# Substitutions in a minibinder against methylated-DNA--protein-cysteine methyltransferase

The site considered here, on the DNA repair protein methylated-DNA--protein-cysteine methyltransferase, mixes flexible, positively charged arginines and lysines with phenylalanines, alanines and neutral amides. The chemical problem is to cover such a surface while making up for the water that its polar groups lose.

Target sequence: MQDLTNLKFEEQVYKITKQIPIGKVSTYKLVAETLGRPKAFRAVGQALKKNPYAPAVPCHRVIKSDFSLGGFNGNLSGPFLQKKIELLKSEGVSFLNGKVNSKFVHDFKD

Starting 90-residue minibinder: QSDREFIDNLIYFYLDAAEEDPDAEDVEFEAYDSNNRPYTVRANRRRAAAAGSSSALAAFLLRAALAGNEDDDEDETEYLLRLLRRLRRQ

In silico complex, binder last:
Amino acid sequence: MQDLTNLKFEEQVYKITKQIPIGKVSTYKLVAETLGRPKAFRAVGQALKKNPYAPAVPCHRVIKSDFSLGGFNGNLSGPFLQKKIELLKSEGVSFLNGKVNSKFVHDFKD
Amino acid sequence: QSDREFIDNLIYFYLDAAEEDPDAEDVEFEAYDSNNRPYTVRANRRRAAAAGSSSALAAFLLRAALAGNEDDDEDETEYLLRLLRRLRRQ
Repeated sequence: MQDLTNLKFEEQVYKITKQIPIGKVSTYKLVAETLGRPKAFRAVGQALKKNPYAPAVPCHRVIKSDFSLGGFNGNLSGPFLQKKIELLKSEGVSFLNGKVNSKFVHDFKD
Repeated sequence: QSDREFIDNLIYFYLDAAEEDPDAEDVEFEAYDSNNRPYTVRANRRRAAAAGSSSALAAFLLRAALAGNEDDDEDETEYLLRLLRRLRRQ
């Protein structure tokens, strides 16, 4: 896989994230691991926050490793967090006790 | 991606990692600079907690990045040292 080594880190993140199918999710840690950078999952989060290619690069399909959608910023209900929930539900992803079911996880091992 | 964004990410990543594992003596994460170069940062929680401002914390984290990359080339070292000097001038 030589293509990724010629891309800036952010573009590597977007290329990997683009592979997540509709109706599936992945995690910041799985994306980082797939890039060969397992310690960079926070940097993955920052790259996806700045994603200029939504919805073609489906950053809404990337969640935390505990299968939550991310920390609530204190009392913040956040229209972006609510939109992420709505998008995932419309794509067929279901939640159990506020977390995504692990059966929806895409691990890039096709 | 600016130098200011890199420094802000150091602070954000440290705080998030420290909250995620509150029992860890050392907090570790990877960050990327404005030139897309990776840095592994390993920061002692007690020393980071002694920082009295966000500028002091940023300077500490840059020093931790220097320590973690001592075997790297001179350009990364000079970049980190330049950022440390700029923080002291603010």

All structures and outcomes below are computed predictions, and none has been tested by experiment. Each design is made from, and compared with, the best one so far, called the reference. Substitutions always refer to the binder.

Design 1. E20H replaces a glutamate in binder helix 1 that forms a salt bridge with target R42. As modeled, the substitution appears to impair binding, and the starting design remains the reference. The variant has no reliably predicted binding position. Histidine is mostly uncharged at neutral pH, so it probably makes a poorer partner for the arginine.

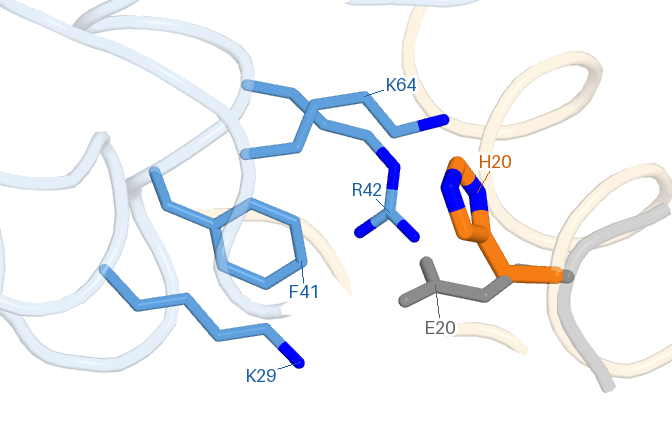
E20H laid onto the earlier design's pose, with the old side chain in gray, the new one in orange and target K29, F41, R42 and K64 in blue. Each close-up shows one of several predicted models, with close polar atoms joined by dashes; the text goes by what most predictions agree on, which may be fewer bonds.

Design 2. Y32I changes a tyrosine in binder strand 1 that lies against target F9 and A43 and hydrogen-bonds to target R37. The binder carrying it is predicted to outperform the reference, and it becomes the new reference. Binder I32 keeps only the contact with target F9. A branched, wholly nonpolar side chain may suit that ring well enough to outweigh the lost hydrogen bond.

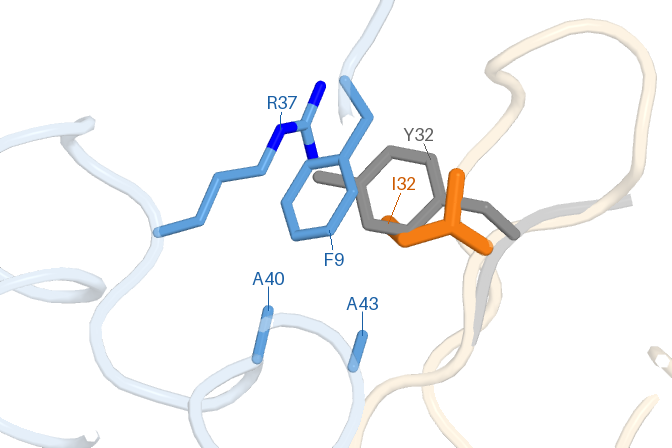
Y32I with target F9, R37, A40 and A43.

Design 3. E30Y+I32F alters two positions in strand 1. Binder E30 forms a salt bridge with target R37, shares a backbone hydrogen bond with target K39 and rests against target K39 and A40, while binder I32 touches target F9. Relative to the reference, the pair is predicted to strongly disfavor complex formation and is dropped. No dependable arrangement of the complex emerges. Lost charge pairing or crowding by the rings could be responsible.

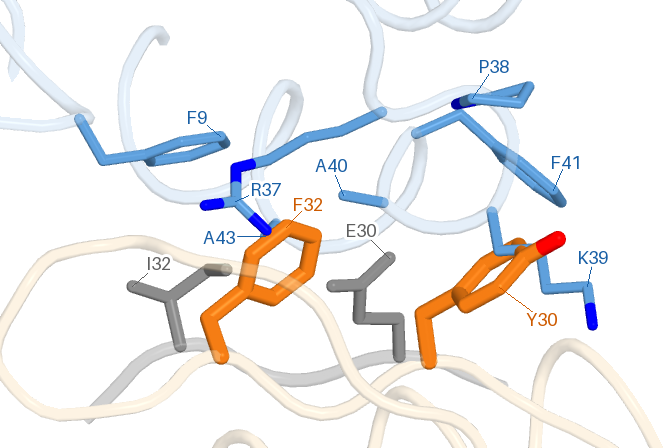
E30Y+I32F superimposed on the earlier pose, near target F9, R37, K39 and A40.

Design 4. F13A removes a ring from helix 1 that sits against target R42, A43, Q46 and F72. With this substitution, the binder is expected to bind far more loosely, so it keeps F13. The variant cannot be placed with confidence. Alanine is probably too small to cover this patch, where the hydrocarbon portions of arginine and glutamine add to the nonpolar surface.

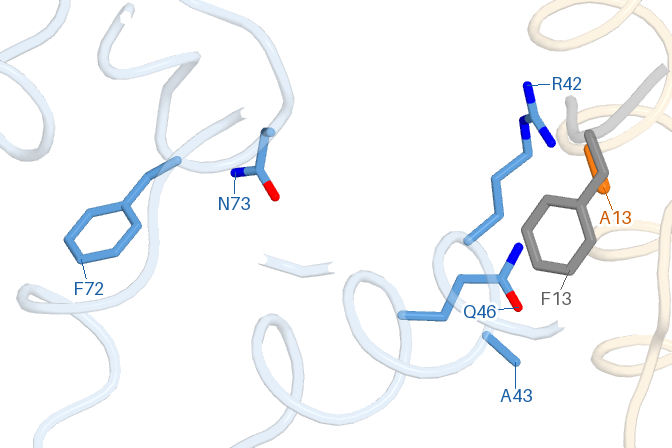
F13A with target R42, A43, Q46, F72 and N73.

Design 5. F29N+E30K changes neighbors in strand 1. Binder F29 only grazes target K39 and R42, whereas binder E30 pairs with target R37 and contacts target K39 and A40. The modeled combination appears to impair binding severely and is discarded. Its contacts are uncertain. Lysine would plausibly be repelled by this basic loop, and losing the phenylalanine could unsettle the binder's fold, but the effects cannot be separated.

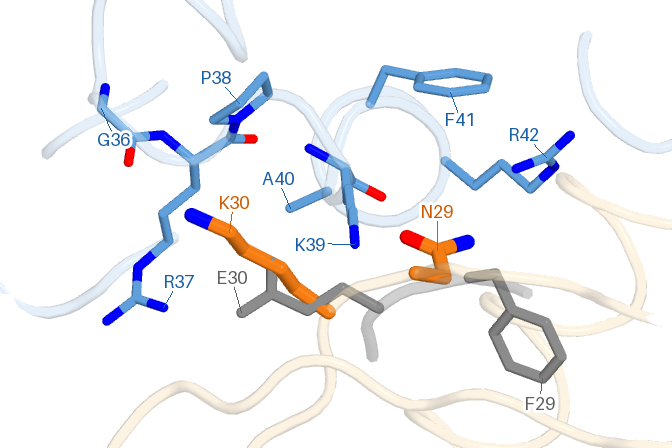
F29N+E30K laid onto the earlier pose, beside target R37, K39, A40 and R42.

Design 6. D21E+N36D changes a loop residue with no steady target contact and an asparagine in strand 2. Binder N36 touches target K8 and F9 and hydrogen-bonds to the backbone of the latter. This binder outperforms the reference in predicted binding, and both substitutions are carried forward. Binder D36 makes the same contacts as before and binder E21 makes no lasting ones, so contacts do not explain the gain. Added negative charge near target K8 may contribute.

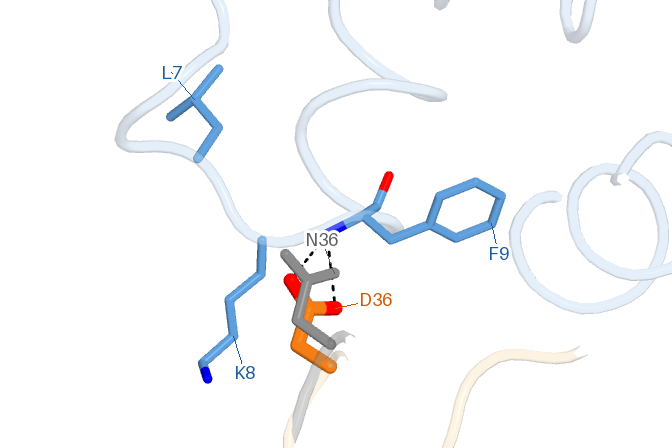
N36D with target L7, K8 and F9.

Design 7. A31F+D36N enlarges a strand 1 alanine that has no persistent target contact. It also reverts binder D36, which touches target K8 and F9 and bonds to the latter's backbone. In the prediction, the pair seems to disfavor complex formation heavily, and the reference stands. No trustworthy binding geometry is found. Because earlier references accommodate asparagine at binder position 36, the new ring is the likelier cause, although it is not tested alone.

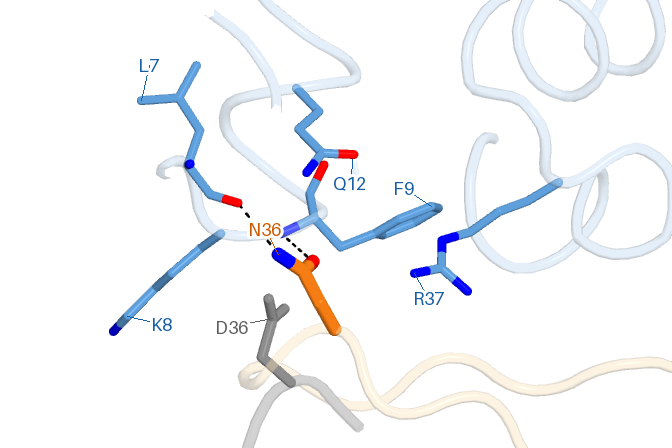
D36N with target K8, F9, Q12 and R37.

Design 8. I32Y restores the starting tyrosine in place of the isoleucine that contacts target F9. Once it is introduced, the binder is predicted to bind more loosely, and isoleucine stays. Binder Y32 again touches target F9 and A43 and hydrogen-bonds to target R37. Extra contacts need not mean a better fit, perhaps because accommodating a large ring and its hydroxyl has a cost.

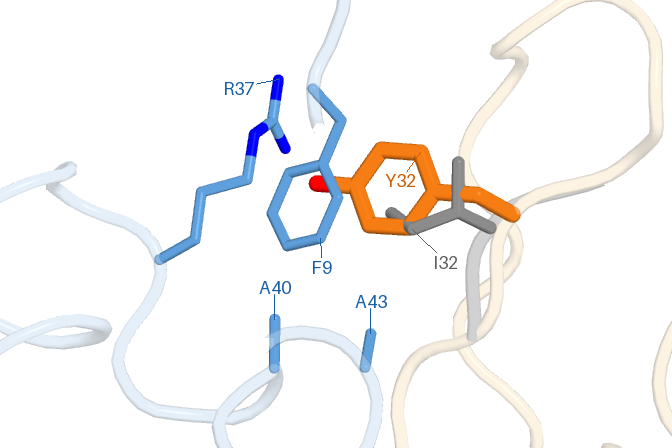
I32Y with target F9, R37, A40 and A43.

Design 9. E30Q neutralizes the glutamate that pairs with target R37, lies along target K39 and A40, and shares a backbone hydrogen bond with that lysine. This modeled change appears to impair binding greatly and is not kept. Binder Q30 still touches target K39 and A40, but the contact with target R37 and the backbone bond disappear. Binder E20 also loses a salt bridge with target K29. Since glutamine is nearly the same shape as glutamate, the charge is probably what holds this strand in position.

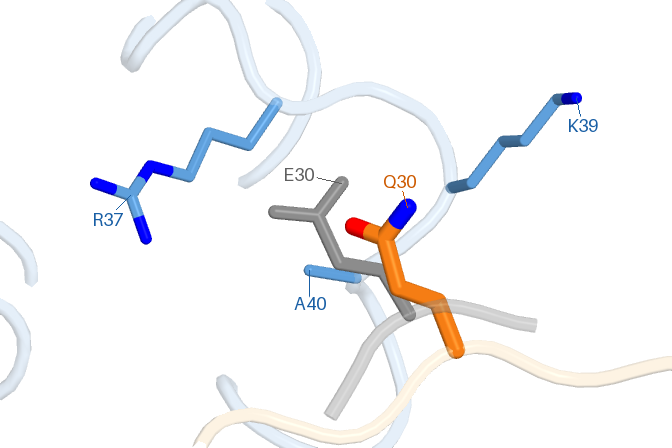
E30Q with target R37, K39 and A40.

Design 10. I32T puts threonine in place of the isoleucine lying against target F9. The resulting binder is predicted to underperform the reference by a wide margin and is set aside. Its placement on the target is unresolved. Threonine branches like isoleucine but is smaller and polar, which suggests that branching is insufficient without nonpolar bulk.

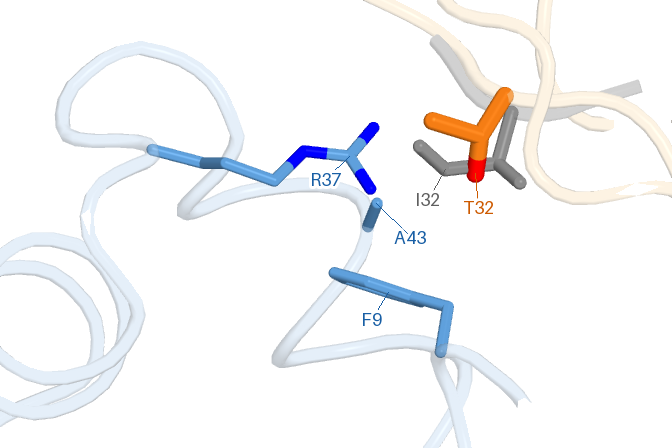
I32T with target F9, R37 and A43.

Design 11. F13W+I32L changes binder F13, which covers target R42, A43 and Q46, and binder I32, which meets target F9. Relative to the reference, the pair is computed to disfavor complex formation sharply, and neither substitution is retained. New contacts cannot be assigned reliably. Both positions remain hydrophobic, so shape is a plausible cause, whether through the larger ring of tryptophan or the different branching of leucine.

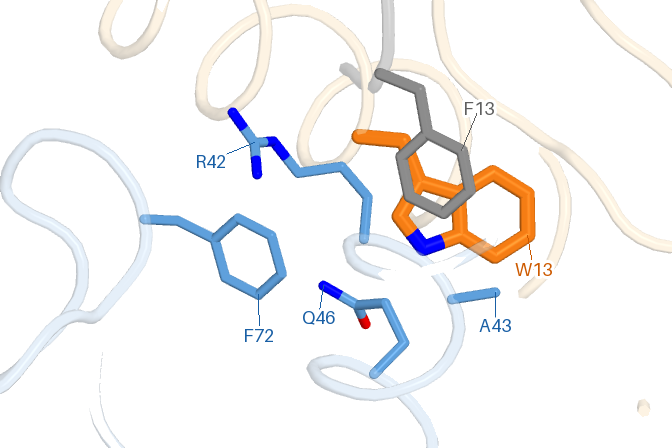
F13W with target R42, A43, Q46 and F72.

Design 12. N9D replaces a helix 1 asparagine that only brushes target Q46. With aspartate in place, the binder is predicted to bind more tightly and becomes the reference. Binder D9 hydrogen-bonds to target Q46, and binder E5 no longer sits close to the like-charged target E10. A carboxylate is a good acceptor for a glutamine amide, and both the new bond and the eased repulsion may help.

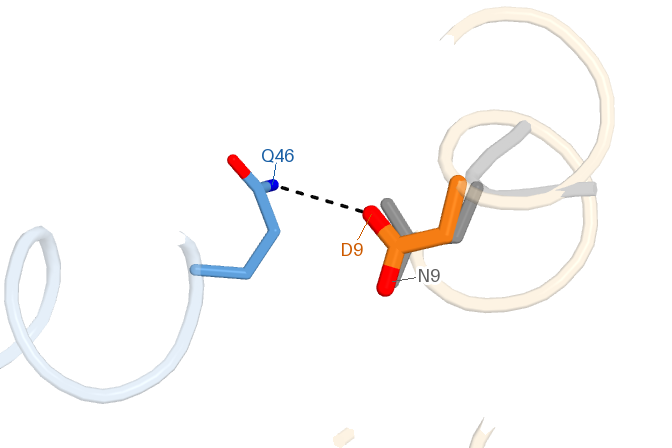
N9D with target Q46.

Design 13. F13Y adds a hydroxyl to the ring that rests on target R42, A43 and Q46. In the model, this appears to impair binding severely, so phenylalanine remains. The prediction settles on no clear complex. The patch may lack either the room or a hydrogen-bonding partner for a polar group at the tip of the ring.

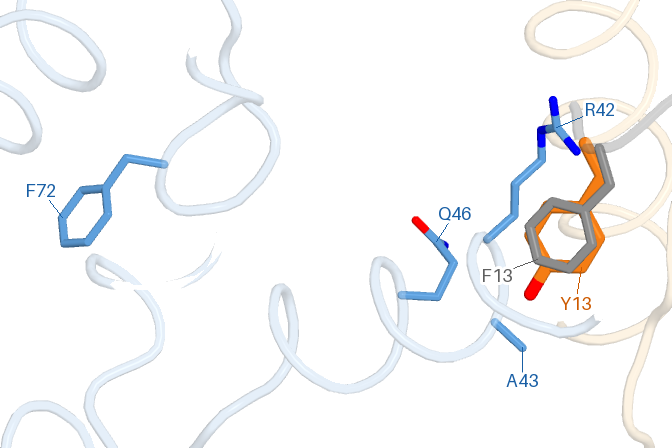
F13Y with target R42, A43, Q46 and F72.

Design 14. I32Y again replaces the isoleucine touching target F9, now in a binder that contains D9. This design is predicted to fall far short of the reference and is dropped. Unlike in design 8, the tyrosine variant has no credible docked position. The preference for isoleucine persists, but the contacts do not explain why the penalty is larger here.

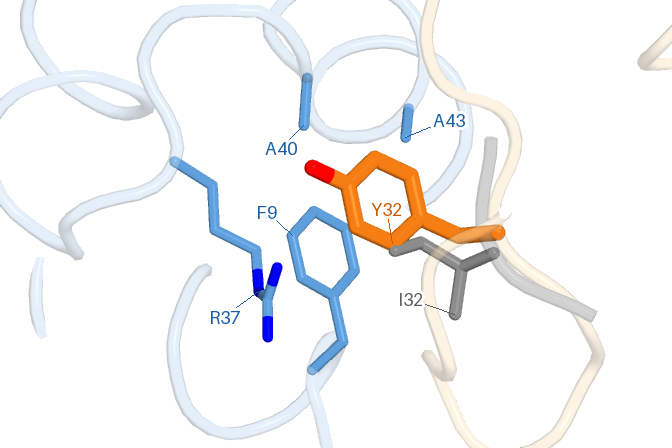
I32Y superimposed on the earlier pose, with target F9, R37, A40 and A43.

Design 15. A17G removes a methyl group in helix 1 that makes only marginal contact with target R42. Compared with the reference, the change is expected to strongly disfavor complex formation, and alanine is kept. The bound arrangement is uncertain. So slight a contact hardly explains the loss, but flexible glycine may destabilize the helix that presents binder F13, D16 and E20.

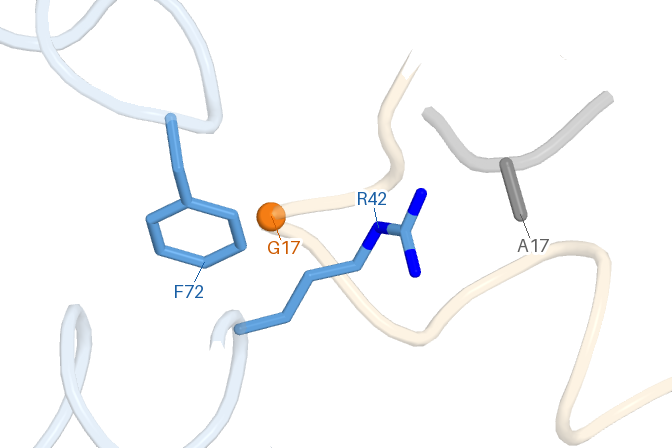
A17G laid onto the earlier pose, near target R42 and F72.

Design 16. I32Y+L66V changes the isoleucine beside target F9 and a helix 3 leucine without steady target contact. With both substitutions, the binder is predicted to bind much more loosely, and the reference is unchanged. No reliable interface can be described. Tyrosine alone gives a large loss in design 14, so it could account for this one, and the effect of valine is unknown.

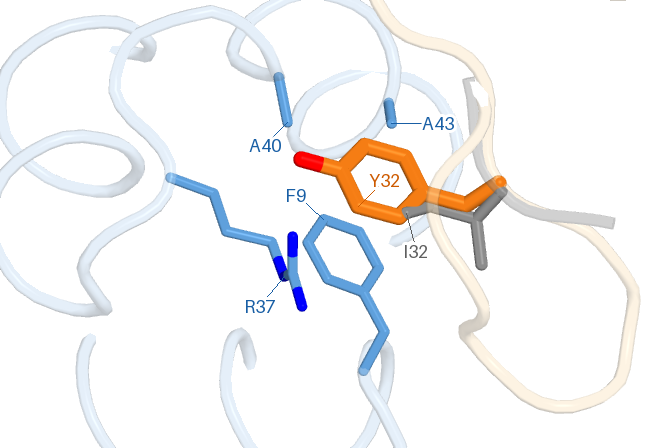
I32Y overlaid on the earlier pose, beside target F9, R37, A40 and A43.

Design 17. A18I+Y39V changes residues in helix 1 and strand 2, neither of which consistently touches the target. The modeled pair appears to enhance binding, and both substitutions enter the reference. Neither new side chain makes a steady target contact, and binder D36 stops packing against target F9 while keeping its hydrogen bond. These contacts do not account for the gain, which may reflect altered packing within the binder.

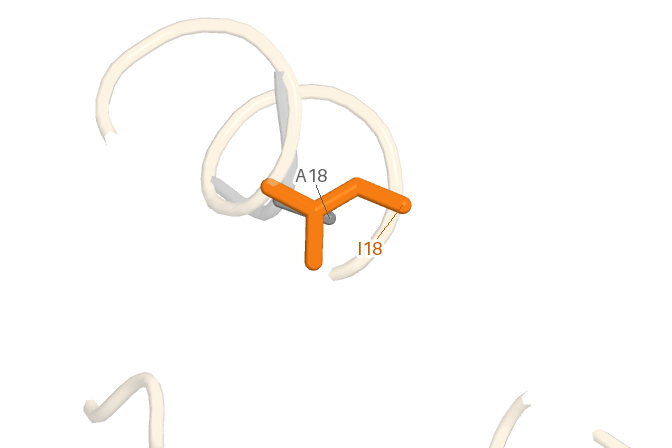
A18I, with no target residue close enough to be drawn.

Design 18. F13L+P38D replaces the ring against target R42, A43, Q46 and F72 and a strand 2 proline that leans on target R37. This binder greatly underperforms the reference in predicted binding and is not kept. Binder L13 reaches only target R42, while binder D38 forms a salt bridge with target R37. Elsewhere, binder D9 gains a salt bridge with target K50, and binder D36 gains contact with target F9 and a backbone hydrogen bond to target R37. Binder Y12, D16 and E28 lose packing against target F72, R42 and K39, respectively. The new polar bonds seem unable to offset the lost packing, although neither substitution is isolated.

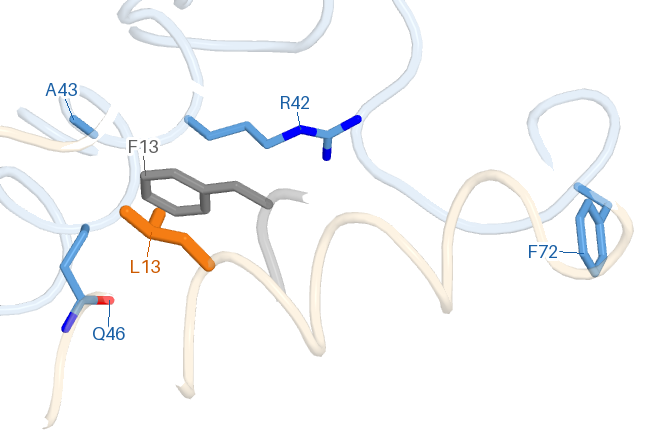
F13L with target R42, A43, Q46 and F72.

The best design overall is design 17, which carries N9D+A18I+D21E+Y32I+N36D+Y39V. Its interface is modeled with confidence, and it is predicted to bind far better than the starting design.

Final sequence: QSDREFIDDLIYFYLDAIEEEPDAEDVEFEAIDSNDRPVTVRANRRRAAAAGSSSALAAFLLRAALAGNEDDDEDETEYLLRLLRRLRRQ

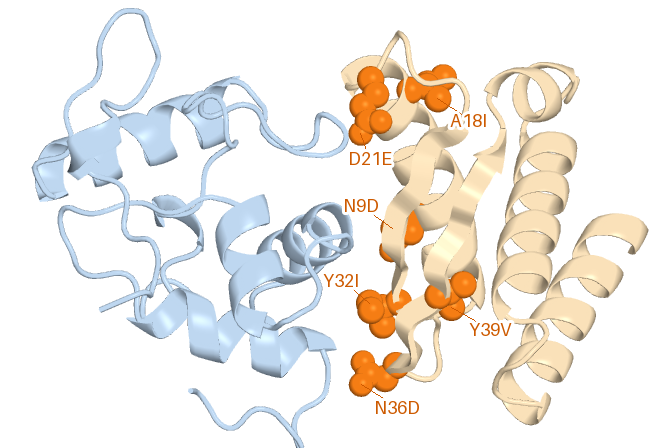
The final complex, with the target in pale blue, the binder in pale orange and side chains that differ from the start as orange spheres.

For this target, the predictions favor acidic side chains arranged around closely fitted nonpolar ones. Binder position 13 calls for phenylalanine against target R42, A43, Q46 and F72, and binder position 32 for isoleucine against target F9. Glutamate is favored at binder position 30, facing target R37, and at binder position 20, facing target K29 and R42. Aspartate suits binder position 9, beside target Q46, and possibly binder position 36, beside target K8. Binder E5, D16 and E28 add salt bridges with target K50, R42 and K39, respectively, and binder Y12 and P38 add packing, although none of these is varied alone.

The predictions argue against removing the charge at binder positions 20 and 30, shrinking or adding a hydroxyl to binder F13, replacing binder I32 with threonine or tyrosine, and placing glycine at binder position 17. They also caution against trading close packing for additional polar bonds.